# Side-chain substitutions in a minibinder against a DUF6488 protein

The target was a DUF6488 family protein from Kordiimonas, represented by a sequence that may be one domain of it. Its binding site was largely helical, with exposed isoleucines and a phenylalanine bordered by basic side chains.

Target sequence: MTKFITALLVAITLSFTALAHDGHGEISDKKAKSIAEITLRKMTFKDMGFEVGKLGKAWNAIKSENASIYQKLEKEIIVRVRHPETAQVVFVIMSKEGRIKDVKGAPTP

Starting binder, 79 residues: PSEEEKEEARDIIRTRLRMDAAKAEELAADGDEEDLRDLLRLLLDSLEDLMEFAREYGVFEEFEEEFASFRAKLEAALA

All structures and binding changes described here were computed, and none was measured.

At the start, the binder's second helix laid Leu39, Leu42 and Leu43 against target Ile38, while its Ile12, Leu50 and Phe53 gathered around target Phe45. Binder aspartates paired with target Lys30, Lys31, Lys42 and Lys46. Each round altered the working design, the best binder so far, and was judged against it.

## Round 1: Glu25Tyr and Asp49Gln

Binder Glu25 had no lasting contact, whereas Asp49 lay against target Phe45 and formed salt bridges with Lys42 and Lys46. The pair was evaluated for its effect on binding, and the prediction was strongly unfavorable. In a shifted pose, Tyr25 reached target Ala11 and Gln49 kept only Lys42. Losing the carboxylate between the lysines was the likeliest cause.

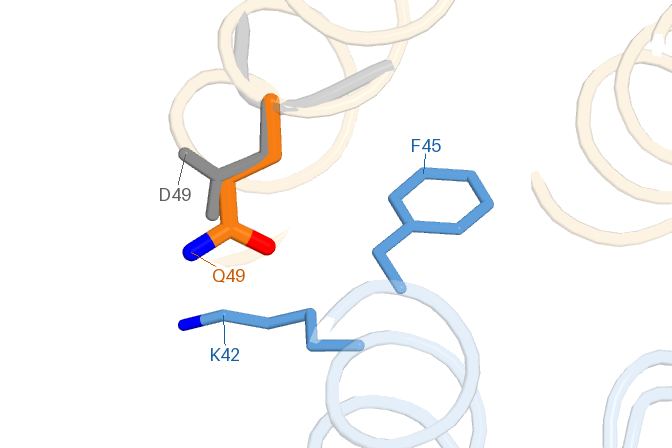
Asp49Gln by target Lys42 and Phe45, with the old binder overlaid on the new pose (old side chain gray, new orange, target residues blue). These views use one predicted model apiece and draw its polar contacts as dashes; the text goes by what most predictions agree on, which may be fewer bonds.

## Round 2: Glu33Lys, Leu39Phe and Phe53Leu

Binder Glu33 was free of the target, Leu39 rested on target Ser34, Ile35 and Ile38, and Phe53 met Phe45. Once these substitutions were in the sequence, predicted affinity was far lower. The binder could not be placed reliably. A phenyl ring may have been too bulky at position 39, though it was not tested alone.

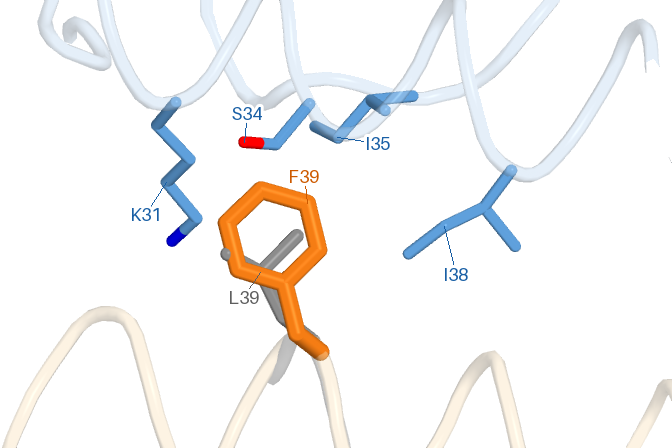
Leu39Phe overlaid on the earlier pose, near target Ser34, Ile35 and Ile38.

## Round 3: Glu25Val and Leu50Arg

Binder Glu25 lacked a steady partner, and Leu50 leaned on target Phe45. With both replaced, the target was expected to find the binder a much looser partner. No dependable arrangement emerged. Arginine probably suited position 50 poorly, bringing positive charge to a nonpolar contact on an already basic surface.

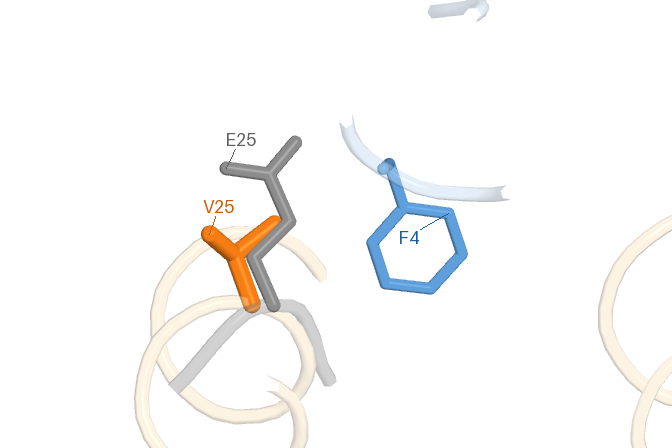
Glu25Val overlaid on the earlier pose, with target Phe4.

## Round 4: Asp45Arg and Ala77Lys

Binder Asp45 grazed target Lys42, and Ala77 made no regular contact. In silico, the pair lowered affinity. Arg45 still only grazed Lys42 and Lys77 found no partner, while binder Met19 lost target Asn60 and binder Leu39 lost target Ile38. Added positive charge may have been unwelcome opposite so many lysines.

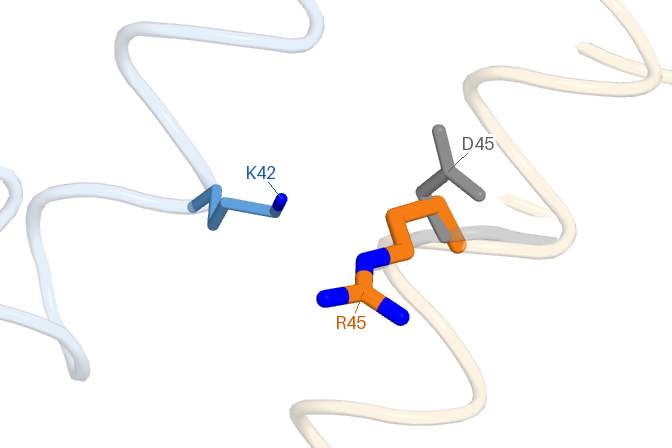
Asp45Arg beside target Lys42.

## Round 5: Met19Glu and Glu66Asp

Binder Met19 lay against target Asn60, while Glu66 sat off the interface in the third helix. With these substitutions, predicted binding improved, and the variant became the working design. Glu19 brushed target Arg41, and Asp66 remained unengaged. An acid near arginine could have helped, but so light a contact did not establish the cause.

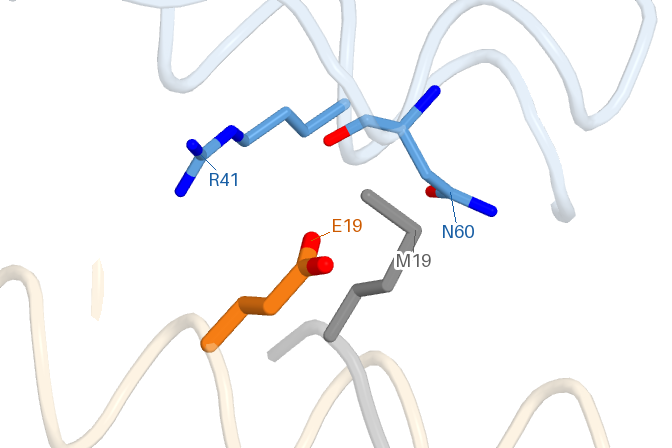
Met19Glu with target Arg41 and Asn60.

## Round 6: Asp38Glu, Leu39Phe and Phe53His

Binder Asp38 formed a salt bridge with target Lys31, Leu39 covered Ser34, Ile35 and Ile38, and Phe53 touched Phe45. The computed verdict on this set was strongly unfavorable, and the complex had no trustworthy geometry. The set shared Leu39Phe with round 2, strengthening the suspicion of crowding, although both rounds also replaced Phe53.

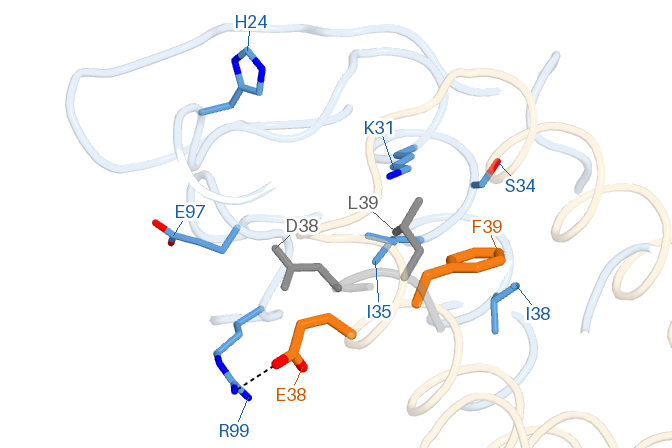
Leu39Phe and Asp38Glu near target Lys31, Ser34, Ile35 and Ile38.

## Round 7: Glu19Leu and Lys23Asn

Binder Glu19 lightly touched target Arg41, and Lys23 formed a salt bridge with target Glu37. Once both were replaced, modelled affinity fell steeply. The binder shifted, with Leu19 lying against Arg41 and Asn23 hydrogen-bonding to it. These neutral contacts apparently could not make up for the lost charges, particularly the pairing with Glu37.

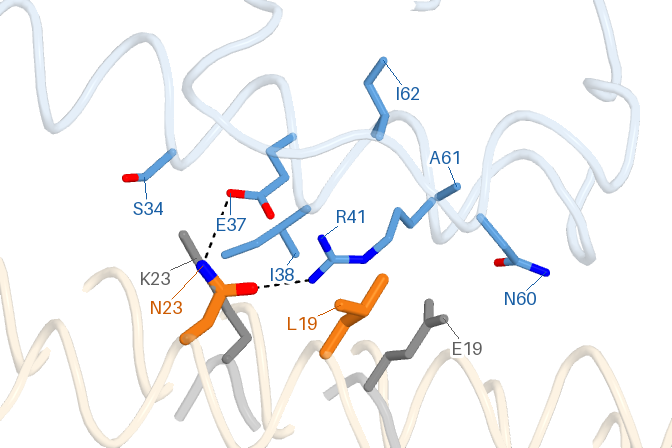
Lys23Asn and Glu19Leu with target Glu37 and Arg41.

## Round 8: Asp35Thr, Leu39Tyr and Leu50Met

Binder Asp35 contacted target Lys31, Leu39 sat on Ser34 and the isoleucines, and Leu50 adjoined Phe45. Engineering in all three was predicted to make the binder a far looser partner. Its position became uncertain. An aromatic ring at 39 again accompanied a large loss, though the other substitutions also disturbed interface positions.

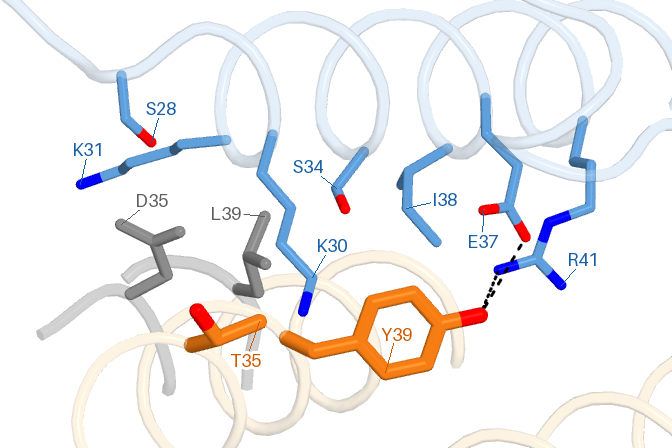
Leu39Tyr and Asp35Thr near target Lys31, Ser34 and Ile38.

## Round 9: Arg37Tyr and Glu65Asp

Neither binder Arg37 nor Glu65 held a persistent contact. In silico, substituting them left affinity about the same, and the working design was kept. The pose moved, but neither new side chain engaged the target, which probably explained the indifference.

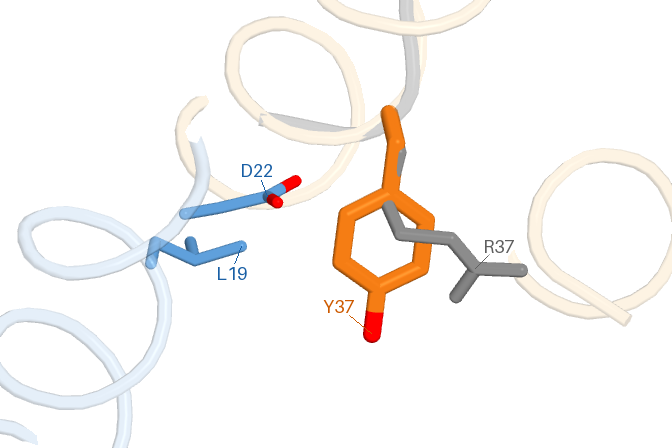
Arg37Tyr with target Leu19 and Asp22, the old binder overlaid on the new pose.

## Round 10: Arg16Phe and Glu33Ser

Binder Arg16 hydrogen-bonded to target Asn60 and lay against Phe45 and the like-charged Arg41, while Glu33 skimmed target Ser15. With these substitutions, predicted binding held roughly steady, and neither was kept. Phe16 retained Arg41 and Phe45, Ser33 touched nothing, and a shift let binder Glu19 pair with target Lys63. Relief of repulsion may have offset the lost hydrogen bond.

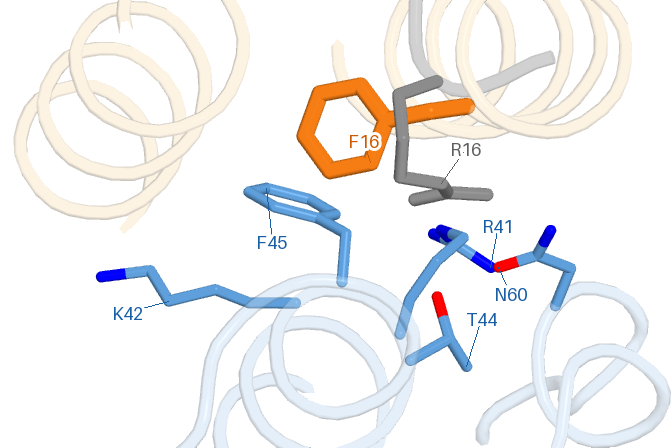
Arg16Phe among target Arg41, Phe45 and Asn60.

## Round 11: Arg16Asp, Phe53Val and Ser69Ile

Binder Arg16 met target Arg41, Phe45 and Asn60, Phe53 rested on Phe45, and Ser69 grazed target Met1. On evaluation, the prediction was about neutral, and the set was not adopted. In a shifted pose, Asp16 kept Arg41 and Phe45, Ile69 reached target Leu9 and Val10, and binder Asp11 paired with target Lys57. Val53 hardly reached Phe45, so gains and losses may have cancelled.

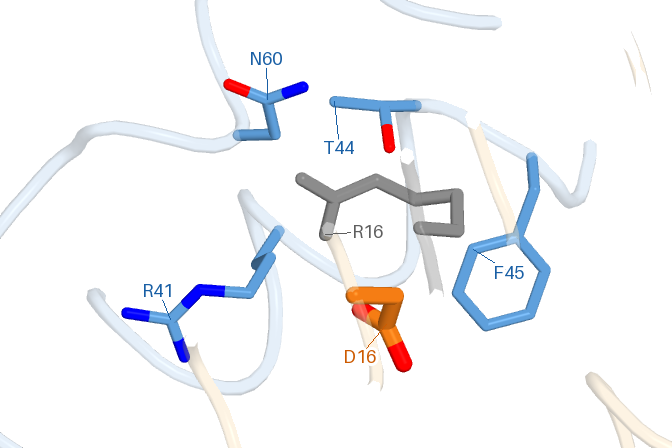
Arg16Asp among target Arg41, Phe45 and Asn60.

## Round 12: Glu33Asp, Leu40Ala and Leu42Gln

Binder Glu33 skimmed target Ser15, Leu40 had no stable target contact, and Leu42 spanned target Ile35 and Ile38. Once all three substitutions were present, predicted affinity was much lower. The pose shifted, Asp33 and Ala40 made no contact, and Gln42 kept only Ile38. A polar amide was probably a poor cover for the isoleucines, and shortening Leu40 may have loosened the binder's own fold.

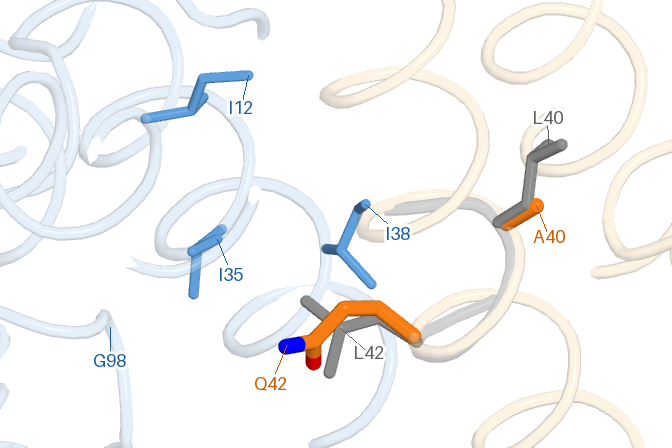
Leu42Gln and Leu40Ala near target Ile35 and Ile38.

## Round 13: Glu33Gln and Asp49Tyr

Binder Glu33 had only its faint contact with target Ser15, while Asp49 bridged target Lys42 and Lys46 beside Phe45. The target was expected to find this variant a far looser partner, and no binding mode could be assigned with confidence. Since Glu33Ser had been tolerated, suspicion fell on Tyr49, which lacked the negative charge just as Gln49 had.

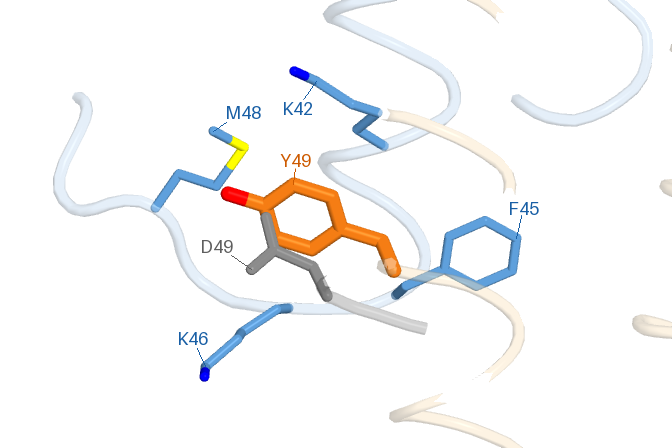
Asp49Tyr with target Lys42, Phe45 and Lys46.

## Round 14: Arg16Val, Leu36Arg and Ser46Thr

Binder Arg16 sat against target Arg41, Phe45 and Asn60, Leu36 was unengaged, and Ser46 just reached target Lys42 and Phe45. In silico, the substitutions raised affinity, and all three entered the working design.

Val16 kept Arg41 and Phe45, Thr46 settled more fully onto Lys42 and Phe45, and Arg36 stayed clear. The pose shifted, pairing binder Asp11 and Glu19 with target Lys57 and Lys63, respectively. Threonine's extra methyl group plausibly improved the fit. Removing Arg16 had brought no net gain in earlier combinations, so relief of repulsion was at most a partial explanation.

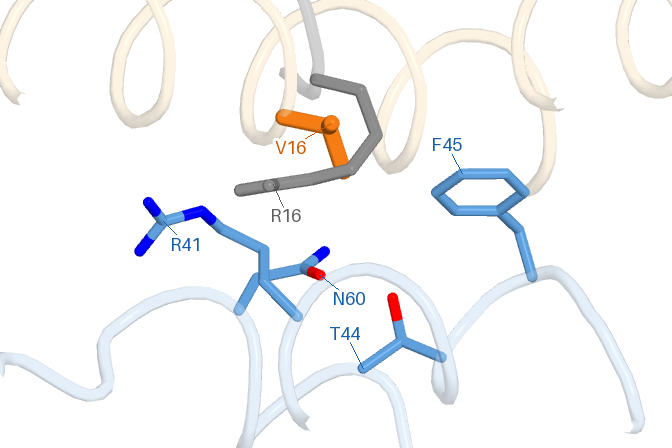
Arg16Val among target Arg41, Phe45 and Asn60.

## Round 15: Val16Asp, Asp35Tyr and Thr46Asp

Binder Val16 touched target Arg41 and Phe45, Asp35 paired with Lys31, and Thr46 lay on Lys42 and Phe45. With these substitutions, predicted binding weakened greatly. The binder took a different pose, with Asp16 and Asp46 both pairing with target Lys46 and Tyr35 grazing Asn60. The new salt bridges apparently could not replace the Lys31 pairing and the nonpolar contacts with Phe45.

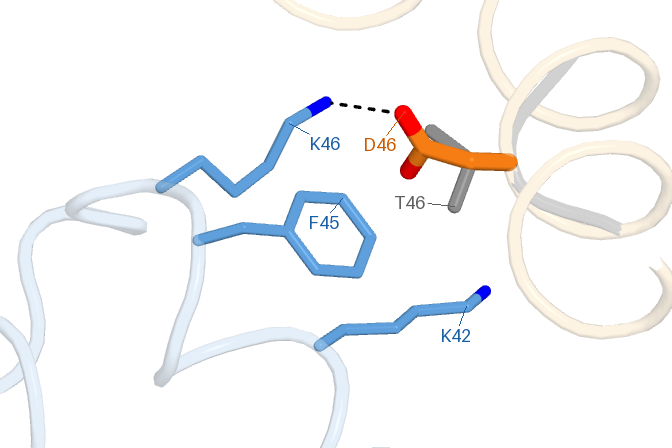
Thr46Asp with target Lys42, Phe45 and Lys46, the old binder overlaid on the new pose.

## Round 16: Val16Arg and Lys23Tyr

Binder Val16 adjoined target Arg41 and Phe45, while Lys23 touched Ile38, hydrogen-bonded to Ser34 and paired with Glu37. The computed call on this pair was unfavorable. Tyr23 kept Ser34 and Ile38 but lost Glu37. Arg16 regained Asn60 but again crowded Arg41, and the salt bridges from binder Glu19 and Asp20 to target Lys63 and Arg41 disappeared. Either substitution could have spoiled the charge matching.

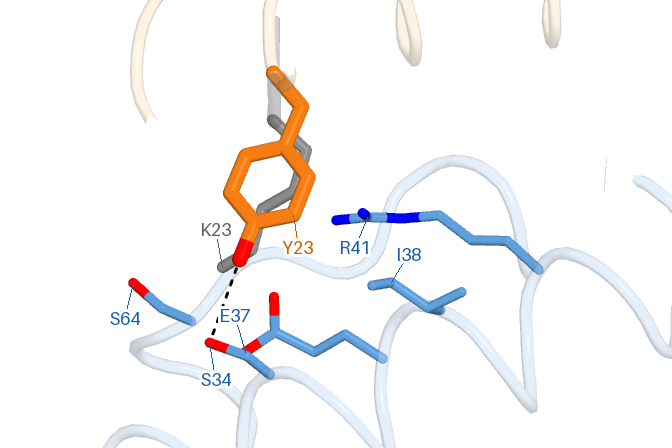
Lys23Tyr with target Ser34, Glu37 and Ile38.

## Round 17: Glu19Met, Tyr57Leu and Ser69Ala

Binder Glu19 lay along target Arg41 and paired with Lys63, while Tyr57 and Ser69 had no steady partners. Once these substitutions were made, predicted affinity was essentially unchanged, and the working design stood. Met19 rested against target Arg41, Ala61 and Lys63, while Leu57 and Ala69 stayed unengaged. Broader nonpolar contact seemed to compensate for the salt bridge.

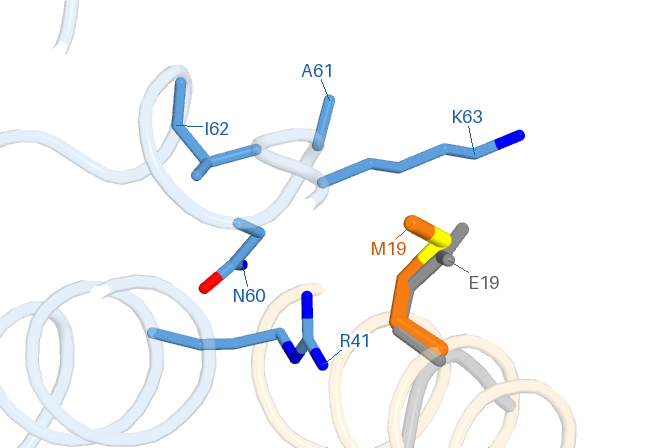
Glu19Met with target Arg41, Ala61 and Lys63.

## Round 18: Glu8His, Val16Asn and Glu19Met

Binder Glu8 touched target Lys57, Val16 met Arg41 and Phe45, and Glu19 engaged Arg41 and Lys63. The target was expected to find this variant an about equally good partner, and it was not adopted. His8 kept Lys57, Met19 repeated its round 17 contacts, and Asn16 hydrogen-bonded to target Thr44 and Asn60 while still touching Phe45. These positions appeared to accept alternative chemistries.

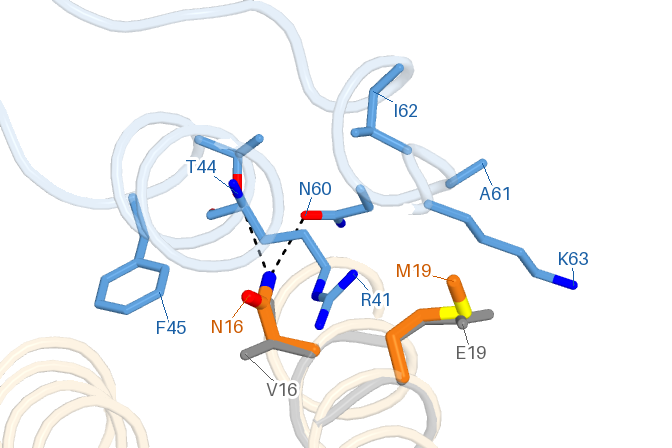
Val16Asn and Glu19Met near target Arg41, Thr44, Phe45, Asn60 and Lys63.

## The resulting design

The best design came from round 14 and carried Arg16Val, Met19Glu, Leu36Arg, Ser46Thr and Glu66Asp. Its predicted binding was far better than that of the starting binder, and its interface was modelled with confidence.

Final sequence: PSEEEKEEARDIIRTVLREDAAKAEELAADGDEEDRRDLLRLLLDTLEDLMEFAREYGVFEEFEEDFASFRAKLEAALA

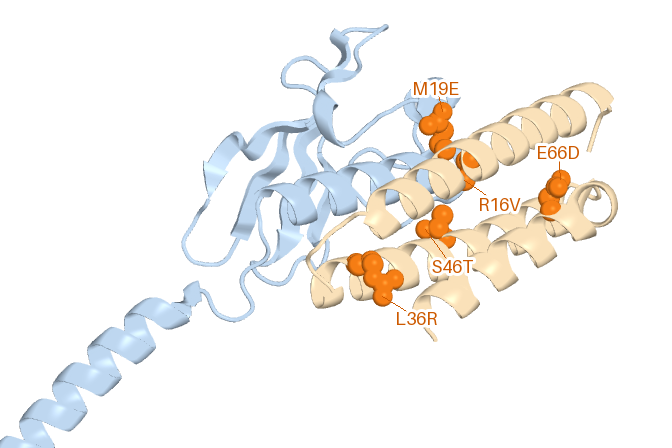
The final complex, with the target pale blue, the binder pale orange and side chains that differ from the start as orange spheres.

## What the target wanted from a binder

The predictions favored nonpolar cover for the target's exposed hydrophobic residues. Binder Leu39, Leu42 and Leu43 covered the Ile35 and Ile38 patch, while binder Ile12, Val16, Thr46, Leu50 and Phe53 surrounded target Phe45.

Around these patches, they favored complementary charge: binder Asp49 between target Lys42 and Lys46, binder Asp35 and Asp38 at target Lys31, and binder Lys23 opposite target Glu37. Binder Asp11, Asp20 and Asp30 added salt bridges whose importance went untested. Position 16 accepted varied side chains, with valine in the best design, and position 19 took glutamate or methionine in that design's setting.

The changes to avoid appeared to be aromatic rings at binder position 39, glutamine at 42, arginine at 50, and loss of the charges at 23, 35 or 49. Because substitutions always came in groups, each of these preferences remained an inference.